Side-chain replacements in a minibinder against a pyridoxamine 5'-phosphate oxidase family protein

The target was a pyridoxamine 5'-phosphate oxidase family protein from Actinomycetota, possibly a single domain of it. Its site comprised a sheet of strands, the neighbouring loops and a short helical stretch.

Target sequence: MLGMMSIAVGLAALAERIDEFGPIAYLVSVSSEGSPHVVSVRTSWEDGRVVVGAGRQTLANAEARPDVTLLWSAPPGSGYCLIVDGTARLLPDAAEPTLGIDPTTGVLHRTPEGDPAEPSCIKLLSPS

Starting 68-residue binder: SEDEIRETYEMTKMLLIALLSNGQESIIQSMMAQAAADADDDDDDENGFTMTRAQVKEAMVAYYALLQ

Predicted complex (target, then binder):
Amino acid sequence: MLGMMSIAVGLAALAERIDEFGPIAYLVSVSSEGSPHVVSVRTSWEDGRVVVGAGRQTLANAEARPDVTLLWSAPPGSGYCLIVDGTARLLPDAAEPTLGIDPTTGVLHRTPEGDPAEPSCIKLLSPS
Amino acid sequence: SEDEIRETYEMTKMLLIALLSNGQESIIQSMMAQAAADADDDDDDENGFTMTRAQVKEAMVAYYALLQ
Repeated sequence: MLGMMSIAVGLAALAERIDEFGPIAYLVSVSSEGSPHVVSVRTSWEDGRVVVGAGRQTLANAEARPDVTLLWSAPPGSGYCLIVDGTARLLPDAAEPTLGIDPTTGVLHRTPEGDPAEPSCIKLLSPS
Repeated sequence: SEDEIRETYEMTKMLLIALLSNGQESIIQSMMAQAAADADDDDDDENGFTMTRAQVKEAMVAYYALLQ
């Protein structure tokens, strides 16, 4: 029971931070031969997952190797970028190819700005 | 090998995180623009780019050399 409540709180916190960062992110995937592929995507949050449209190369990569990463750049006035690792799967019944990405980790990250008291990394979601 | 694929993937993540954290997102955007200029039809159905493992290693070395 407690583990399920902790997961739900972690996802809600992640969803709130994603909303603050905005819908545009970079999606990183890798081909079966090991070539990284980086795309700019428009994200939405649906049913506890991040939803993105997928082009041909991203779709092929994610079908072969579903562990992917989303990166949001820092918004103005913030030094933190947002890093979300997750597991991608093709969503059915979409007019265009669409991936649902179930988050496994979520982290805020910054380069130190000369204040060593501020953390460089803040975990929002940790794997079980 | 699987270890090399995972290493290359992690290096790519580290490079992008470093660029985003140091105000150098324009470099990522330039790579996307160059890929769009080189692409034509069915390979360009998304706004992005692909790197080889050698390119990732070279970019990491170059980036960390600049931090010196």

All structures and outcomes here were computed, not measured. Each variant was made from, and compared with, the best design so far, called the template. Replacements always refer to binder residues.

The first variant was Glu2→Trp + Phe49→Gln. Glu2 formed a salt bridge with target Arg65, while Phe49, in the binder's strand, lay against target Val38 and hydrogen-bonded through its backbone to target His37 and Val38. The variant was predicted to attach much less firmly. Trp2 met the arginine without pairing charges, and Gln49 kept only the Val38 backbone bond. Either loss could have mattered.

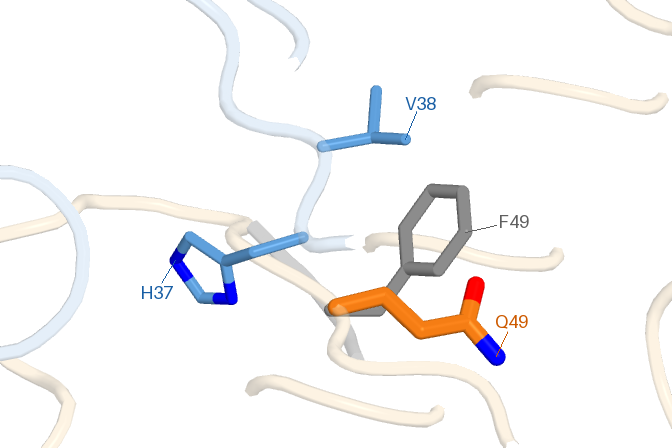
Phe49→Gln beside target His37 and Val38, with the old side chain gray, the new one orange and target residues blue. Dashes in these pictures mark polar contacts in a single prediction; only those that persist from model to model count as bonds in the text.

In Gln29→Pro + Thr50→Phe, the old residues hydrogen-bonded to target Tyr26 and His37, respectively. This pair seemed to hurt modelled binding badly. Both bonds disappeared, although Phe50 reached target Ser35, His37 and Gln57. Proline may also have strained the second helix.

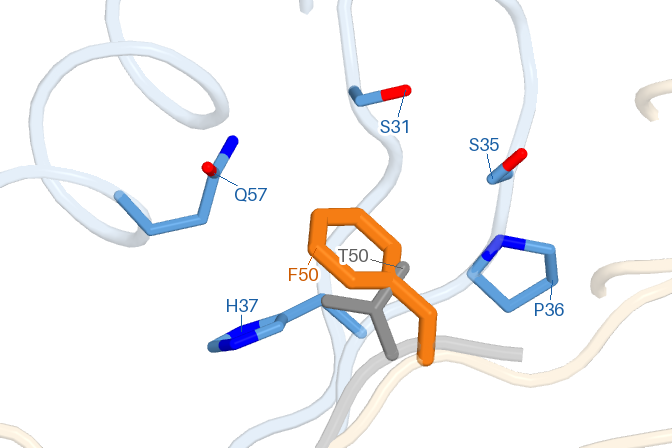
Thr50→Phe with target Ser35, His37 and Gln57.

Glu25→Pro + Thr50→Tyr changed the same threonine and a glutamate bonded to target Tyr26 and Ser73. Predicted binding went down. Tyr50 gained hydrogen bonds to target Gln57 and Asn61, but these apparently could not offset the bonds lost at both positions.

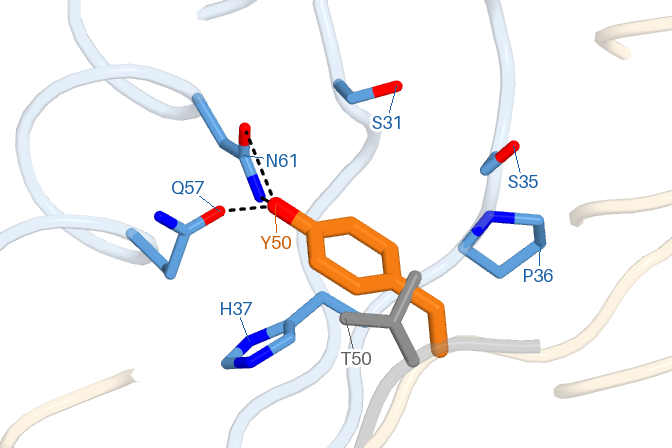
Thr50→Tyr with target His37, Gln57 and Asn61.

Asp42→Gln + Phe49→Trp altered a loop residue grazing target Arg56 and the phenylalanine on target Val38. Relative to the template, computed affinity fell. Trp49 preserved the old contacts, but binder Asn47 lost its backbone bond to target Ser40, perhaps because the larger ring shifted the adjoining loop.

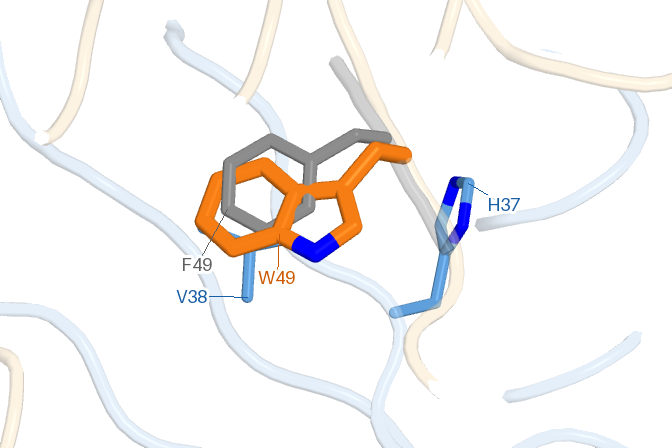
Phe49→Trp with target His37 and Val38.

Next came Leu16→Glu + Ser21→Met. In the first helix, Leu16 rested on target Val38 and Leu71, and Ser21 lightly brushed target Cys81 and His109 through Thr111. The pair yielded a far looser binder in the model. Met21 reached target His109, Thr111 and Pro112, but Glu16 abandoned the hydrophobic patch and sat near target Asp85, where like charges probably repelled.

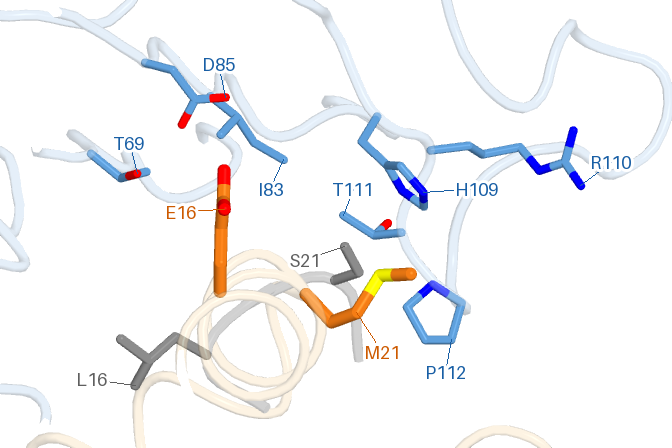
Leu16→Glu + Ser21→Met with target Thr69, Asp85, His109, Thr111 and Pro112.

Tyr9→Leu + Phe49→Leu removed the ring on target Val38 and a tyrosine that hydrogen-bonded to target Val28 and Thr69 while lying against Val30 and its neighbours. Binding was expected to be much weaker. Leu9 touched target Val28, Val30 and Asp67 without hydrogen bonds, and Leu49 kept only its Val38 backbone bond. Shrinking both rings together may have loosened the fit.

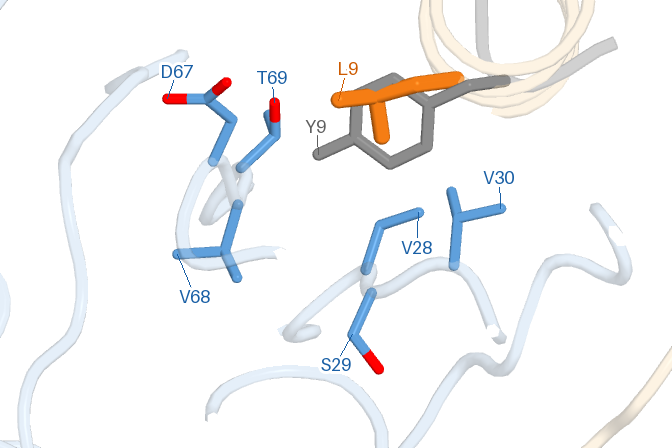
Tyr9→Leu with target Val28, Val30, Asp67 and Thr69.

Thr12→Leu + Asp42→Asn changed residues touching target Pro36 and, faintly, Arg56. The variant was predicted to attach about as firmly as the template. Leu12 still met the proline, and Asn42 gained a backbone hydrogen bond to the arginine, while binder Tyr9 lost its bond to target Val28. The changes may have balanced out, and the template stayed.

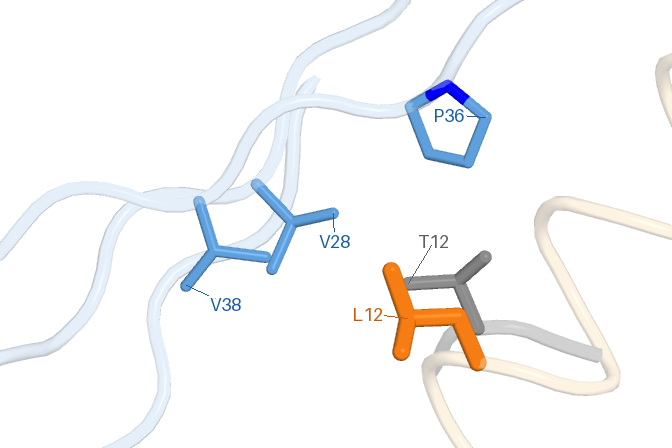
Thr12→Leu with target Val28, Pro36 and Val38.

Glu46→Met + Phe49→Leu paired the loss of the strand's ring with that of a loop glutamate hydrogen-bonded to target His37, Gly55 and Thr58. This seemed to hurt computed binding. Met46 found no lasting partner, and Leu49 again lost side-chain contact with target Val38. Methionine presumably could not sustain the polar network.

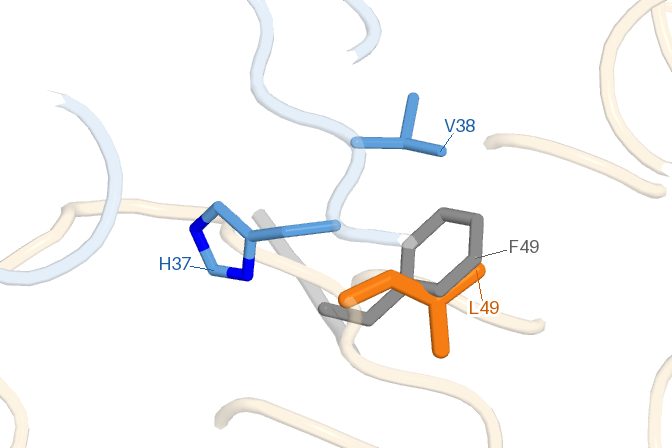
Phe49→Leu with target His37 and Val38.

In Ile17→Ala + Ser26→His, the isoleucine touched target Leu71, Ile83 and His109, whereas the serine had no stable partner. Predicted binding went up, and this variant became the template. Ala17 retained only target His109 and His26 stayed unengaged, but binder Leu20 gained a backbone bond to target Ala74 and binder Ser21 settled against target Cys81. The smaller side chain may have let the helix sit closer, though neither replacement was tested alone.

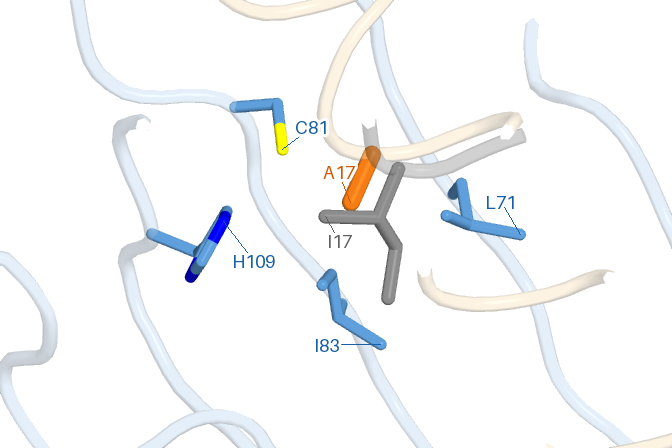
Ile17→Ala with target Leu71, Cys81, Ile83 and His109.

Tyr9→Val + Glu10→Leu replaced the tyrosine bonded to target Val28 and Thr69 and a glutamate with no regular contact. Computed affinity stayed near the template's, and the pair was not kept. Val9 touched only target Val30, and Leu10 nothing consistently. The tyrosine's many contacts were apparently dispensable here.

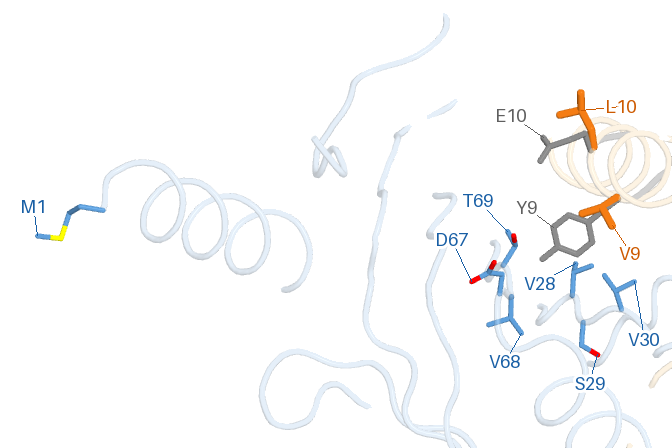
Tyr9→Val + Glu10→Leu with target Val28, Val30 and Thr69.

Tyr9→Asp + Asn47→Gln changed that tyrosine and the asparagine whose backbone bonded to target Ser40. It yielded a binder modelled as roughly equivalent, leaving the template in place. Gln47 kept the backbone bond, and Asp9 touched only target Val30. A new hydrogen bond from binder Lys13 to target Thr69 may have compensated.

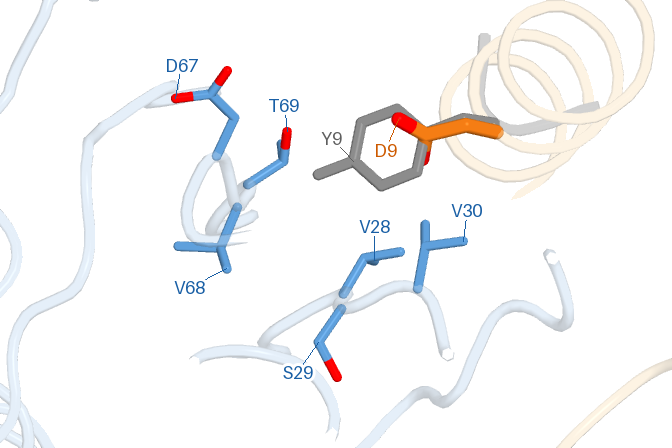
Tyr9→Asp with target Val28, Val30 and Thr69.

Glu10→Asp + Glu46→Met altered the unengaged glutamate and the one bonded to target His37, Gly55 and Thr58. Weaker binding was expected. Neither new residue held on to the target, and binder Asp45 swapped its bonds to target Arg56 for one to His37. With position 10 making no contact, losing Glu46 was the likelier cause.

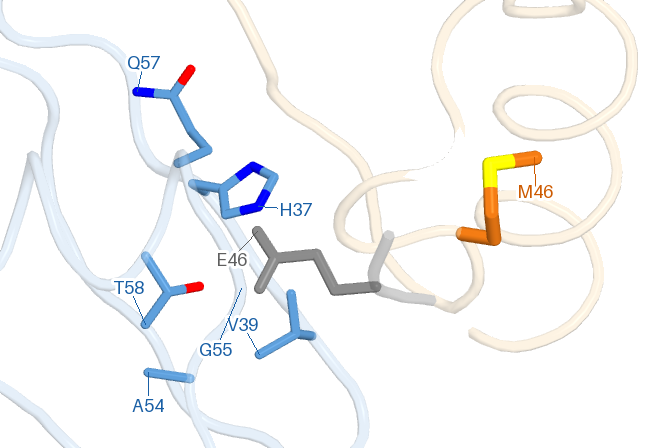
Glu46→Met with target His37, Val39, Gly55 and Thr58.

Ile5→Thr + Ala18→Gly changed first-helix residues that touched target Gly34 and Arg65 and skimmed target Thr111, respectively. The variant was predicted to attach more firmly and became the template. Thr5 kept only the Gly34 contact, Gly18 stayed marginal, and binder Ser21 gained a hydrogen bond to target Thr111. That bond may have helped, but which replacement mattered was unresolved.

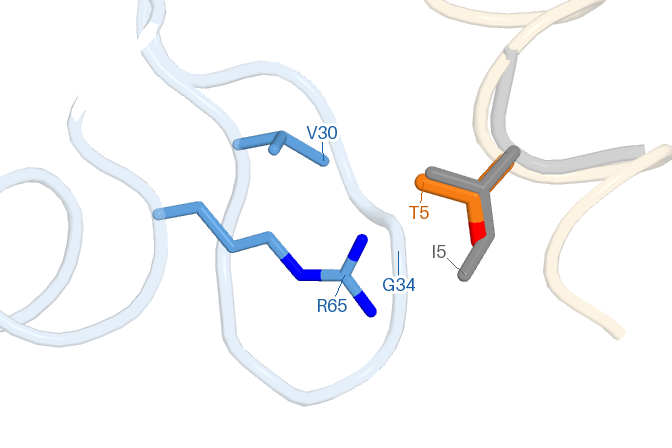
Ile5→Thr with target Val30, Gly34 and Arg65.

In Met32→Ala + Gly48→Asn, the second-helix methionine spanned target Tyr26 and Val38 through Ser40, and the glycine just skirted target Val38 and Val39. Modelled binding seemed to suffer greatly. Ala32 no longer reached the target, Asn48 pressed against target His37 and Val39, and binder Glu46 lost its bond to target His37. Both a hydrophobic gap and a crowded loop were plausible causes.

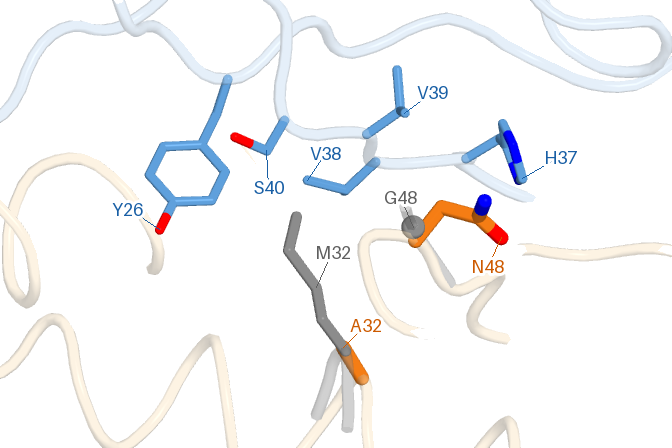
Met32→Ala + Gly48→Asn with target Tyr26, His37, Val38, Val39 and Ser40.

Ser21→Trp + Gln29→Phe replaced residues hydrogen-bonded to target Thr111 and Tyr26, respectively. Predicted binding declined. Trp21 touched target Met4 and Thr111, Phe29 hardly reached the tyrosine, and both bonds vanished, as did binder Leu20's bond to target Ala74. The tryptophan may have pushed the helix end away.

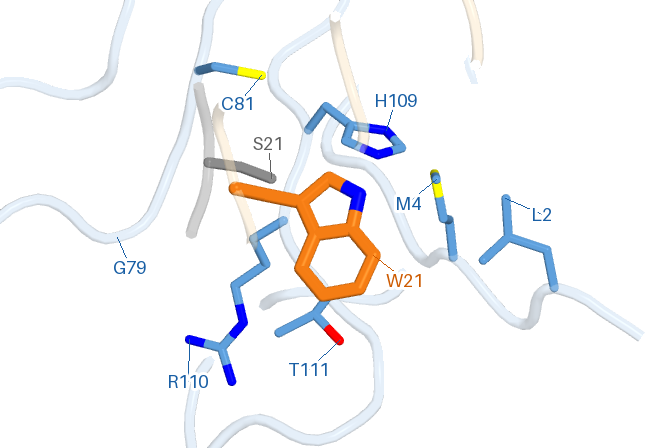
Ser21→Trp with target Met4, Cys81 and Thr111.

Asp42→Asn + Phe49→Leu revisited the residues near target Arg56 and on target Val38. Computed affinity remained about level, so the template stood. Asn42 stayed peripheral, and Leu49 kept only its backbone bond. This suggested that the earlier Leu49 variants had suffered largely from their partner replacements or from the combination.

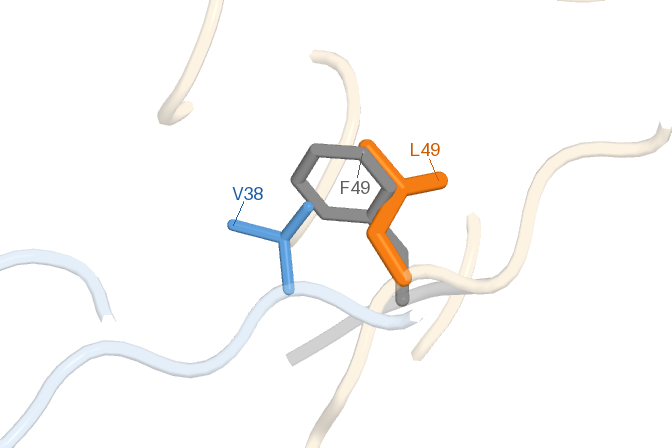
Phe49→Leu with target Val38.

Gly18→Ser + Gln29→Gly changed a residue skimming target Thr111 and the glutamine bonded to target Tyr26. The result was a predicted equivalent of the template and was not adopted. Ser18 remained marginal and Gly29 lost contact, so the glutamine's bond probably contributed little.

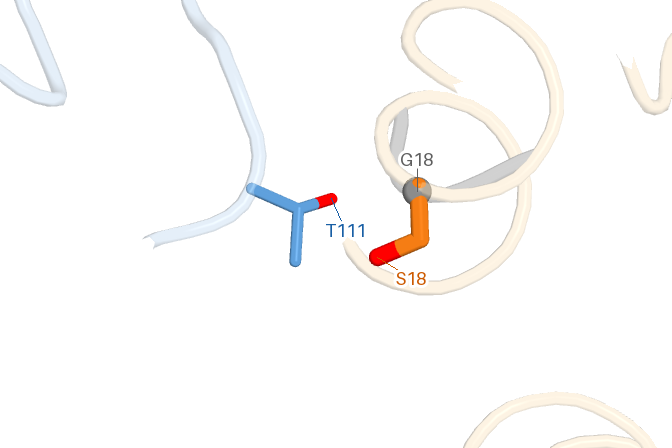
Gly18→Ser with target Thr111.

Leu16→Met + Phe49→His altered residues that both lay against target Val38, with the leucine also touching target Leu71. Binding was expected to be far weaker. Met16 kept its partners and added target Tyr26, while His49 kept only its Val38 backbone bond. Leu49 had lost the same contacts without penalty in one variant, so histidine's polarity or methionine's shape may have been responsible.

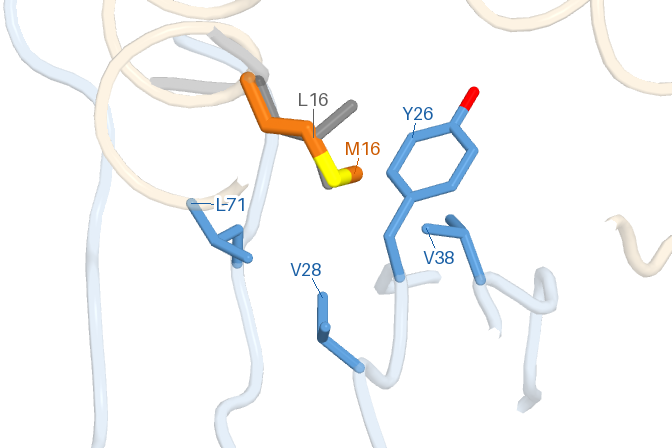
Leu16→Met with target Tyr26, Val28, Val38 and Leu71.

Tyr9→Phe + Ile28→Met changed the tyrosine bonded to target Val28 and Thr69 and an isoleucine resting on target Tyr26. The variant was predicted to attach less firmly. Phe9 kept hydrophobic contacts without hydrogen bonds, and Met28 still met target Tyr26. Since valine and aspartate had been tolerated at position 9, the contacts did not explain the decline.

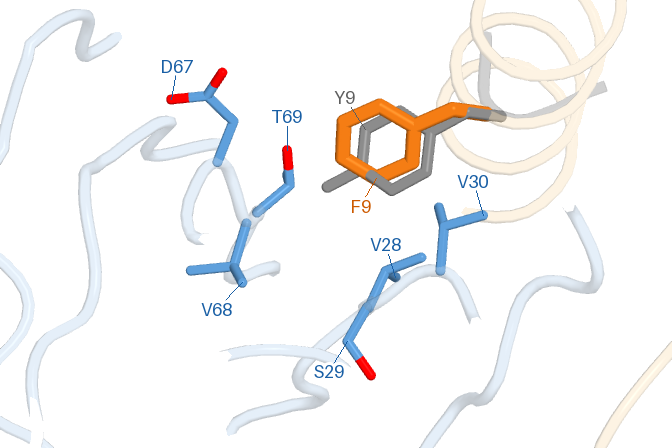
Tyr9→Phe with target Val28, Val30, Val68 and Thr69.

The best design carried Ile5→Thr + Ile17→Ala + Ala18→Gly + Ser26→His and was predicted to bind better than the starting one, with a confidently modelled interface.

Final sequence: SEDETRETYEMTKMLLAGLLSNGQEHIIQSMMAQAAADADDDDDDENGFTMTRAQVKEAMVAYYALLQ

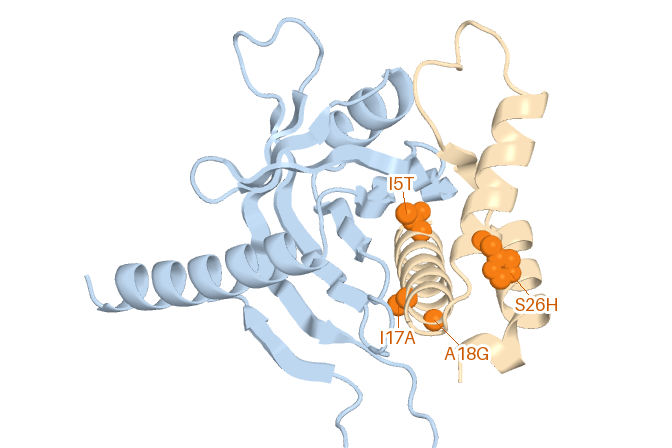
The final complex, with the target pale blue, the binder pale orange and side chains that differ from the start as orange spheres.

Overall, the predictions favored hydrophobic Leu16 and Met32 over the target patch formed by Tyr26, Val38 and Leu71, and a binder strand paired with target Pro36 through Val38. Phenylalanine suited position 49, with leucine tolerated once. Polar side chains were preferred at Glu46 and Thr50, facing target His37, and small ones at binder positions 17, 18 and 21, near target His109 and Thr111. Tyr9 and Gln29 appeared more replaceable than their contacts implied. Because replacements came in pairs, these preferences remained inferences, but the predictions favored avoiding negative charge at position 16, bulk at 21, 48 and 50, proline in the second helix, and loss of Glu46 or Met32.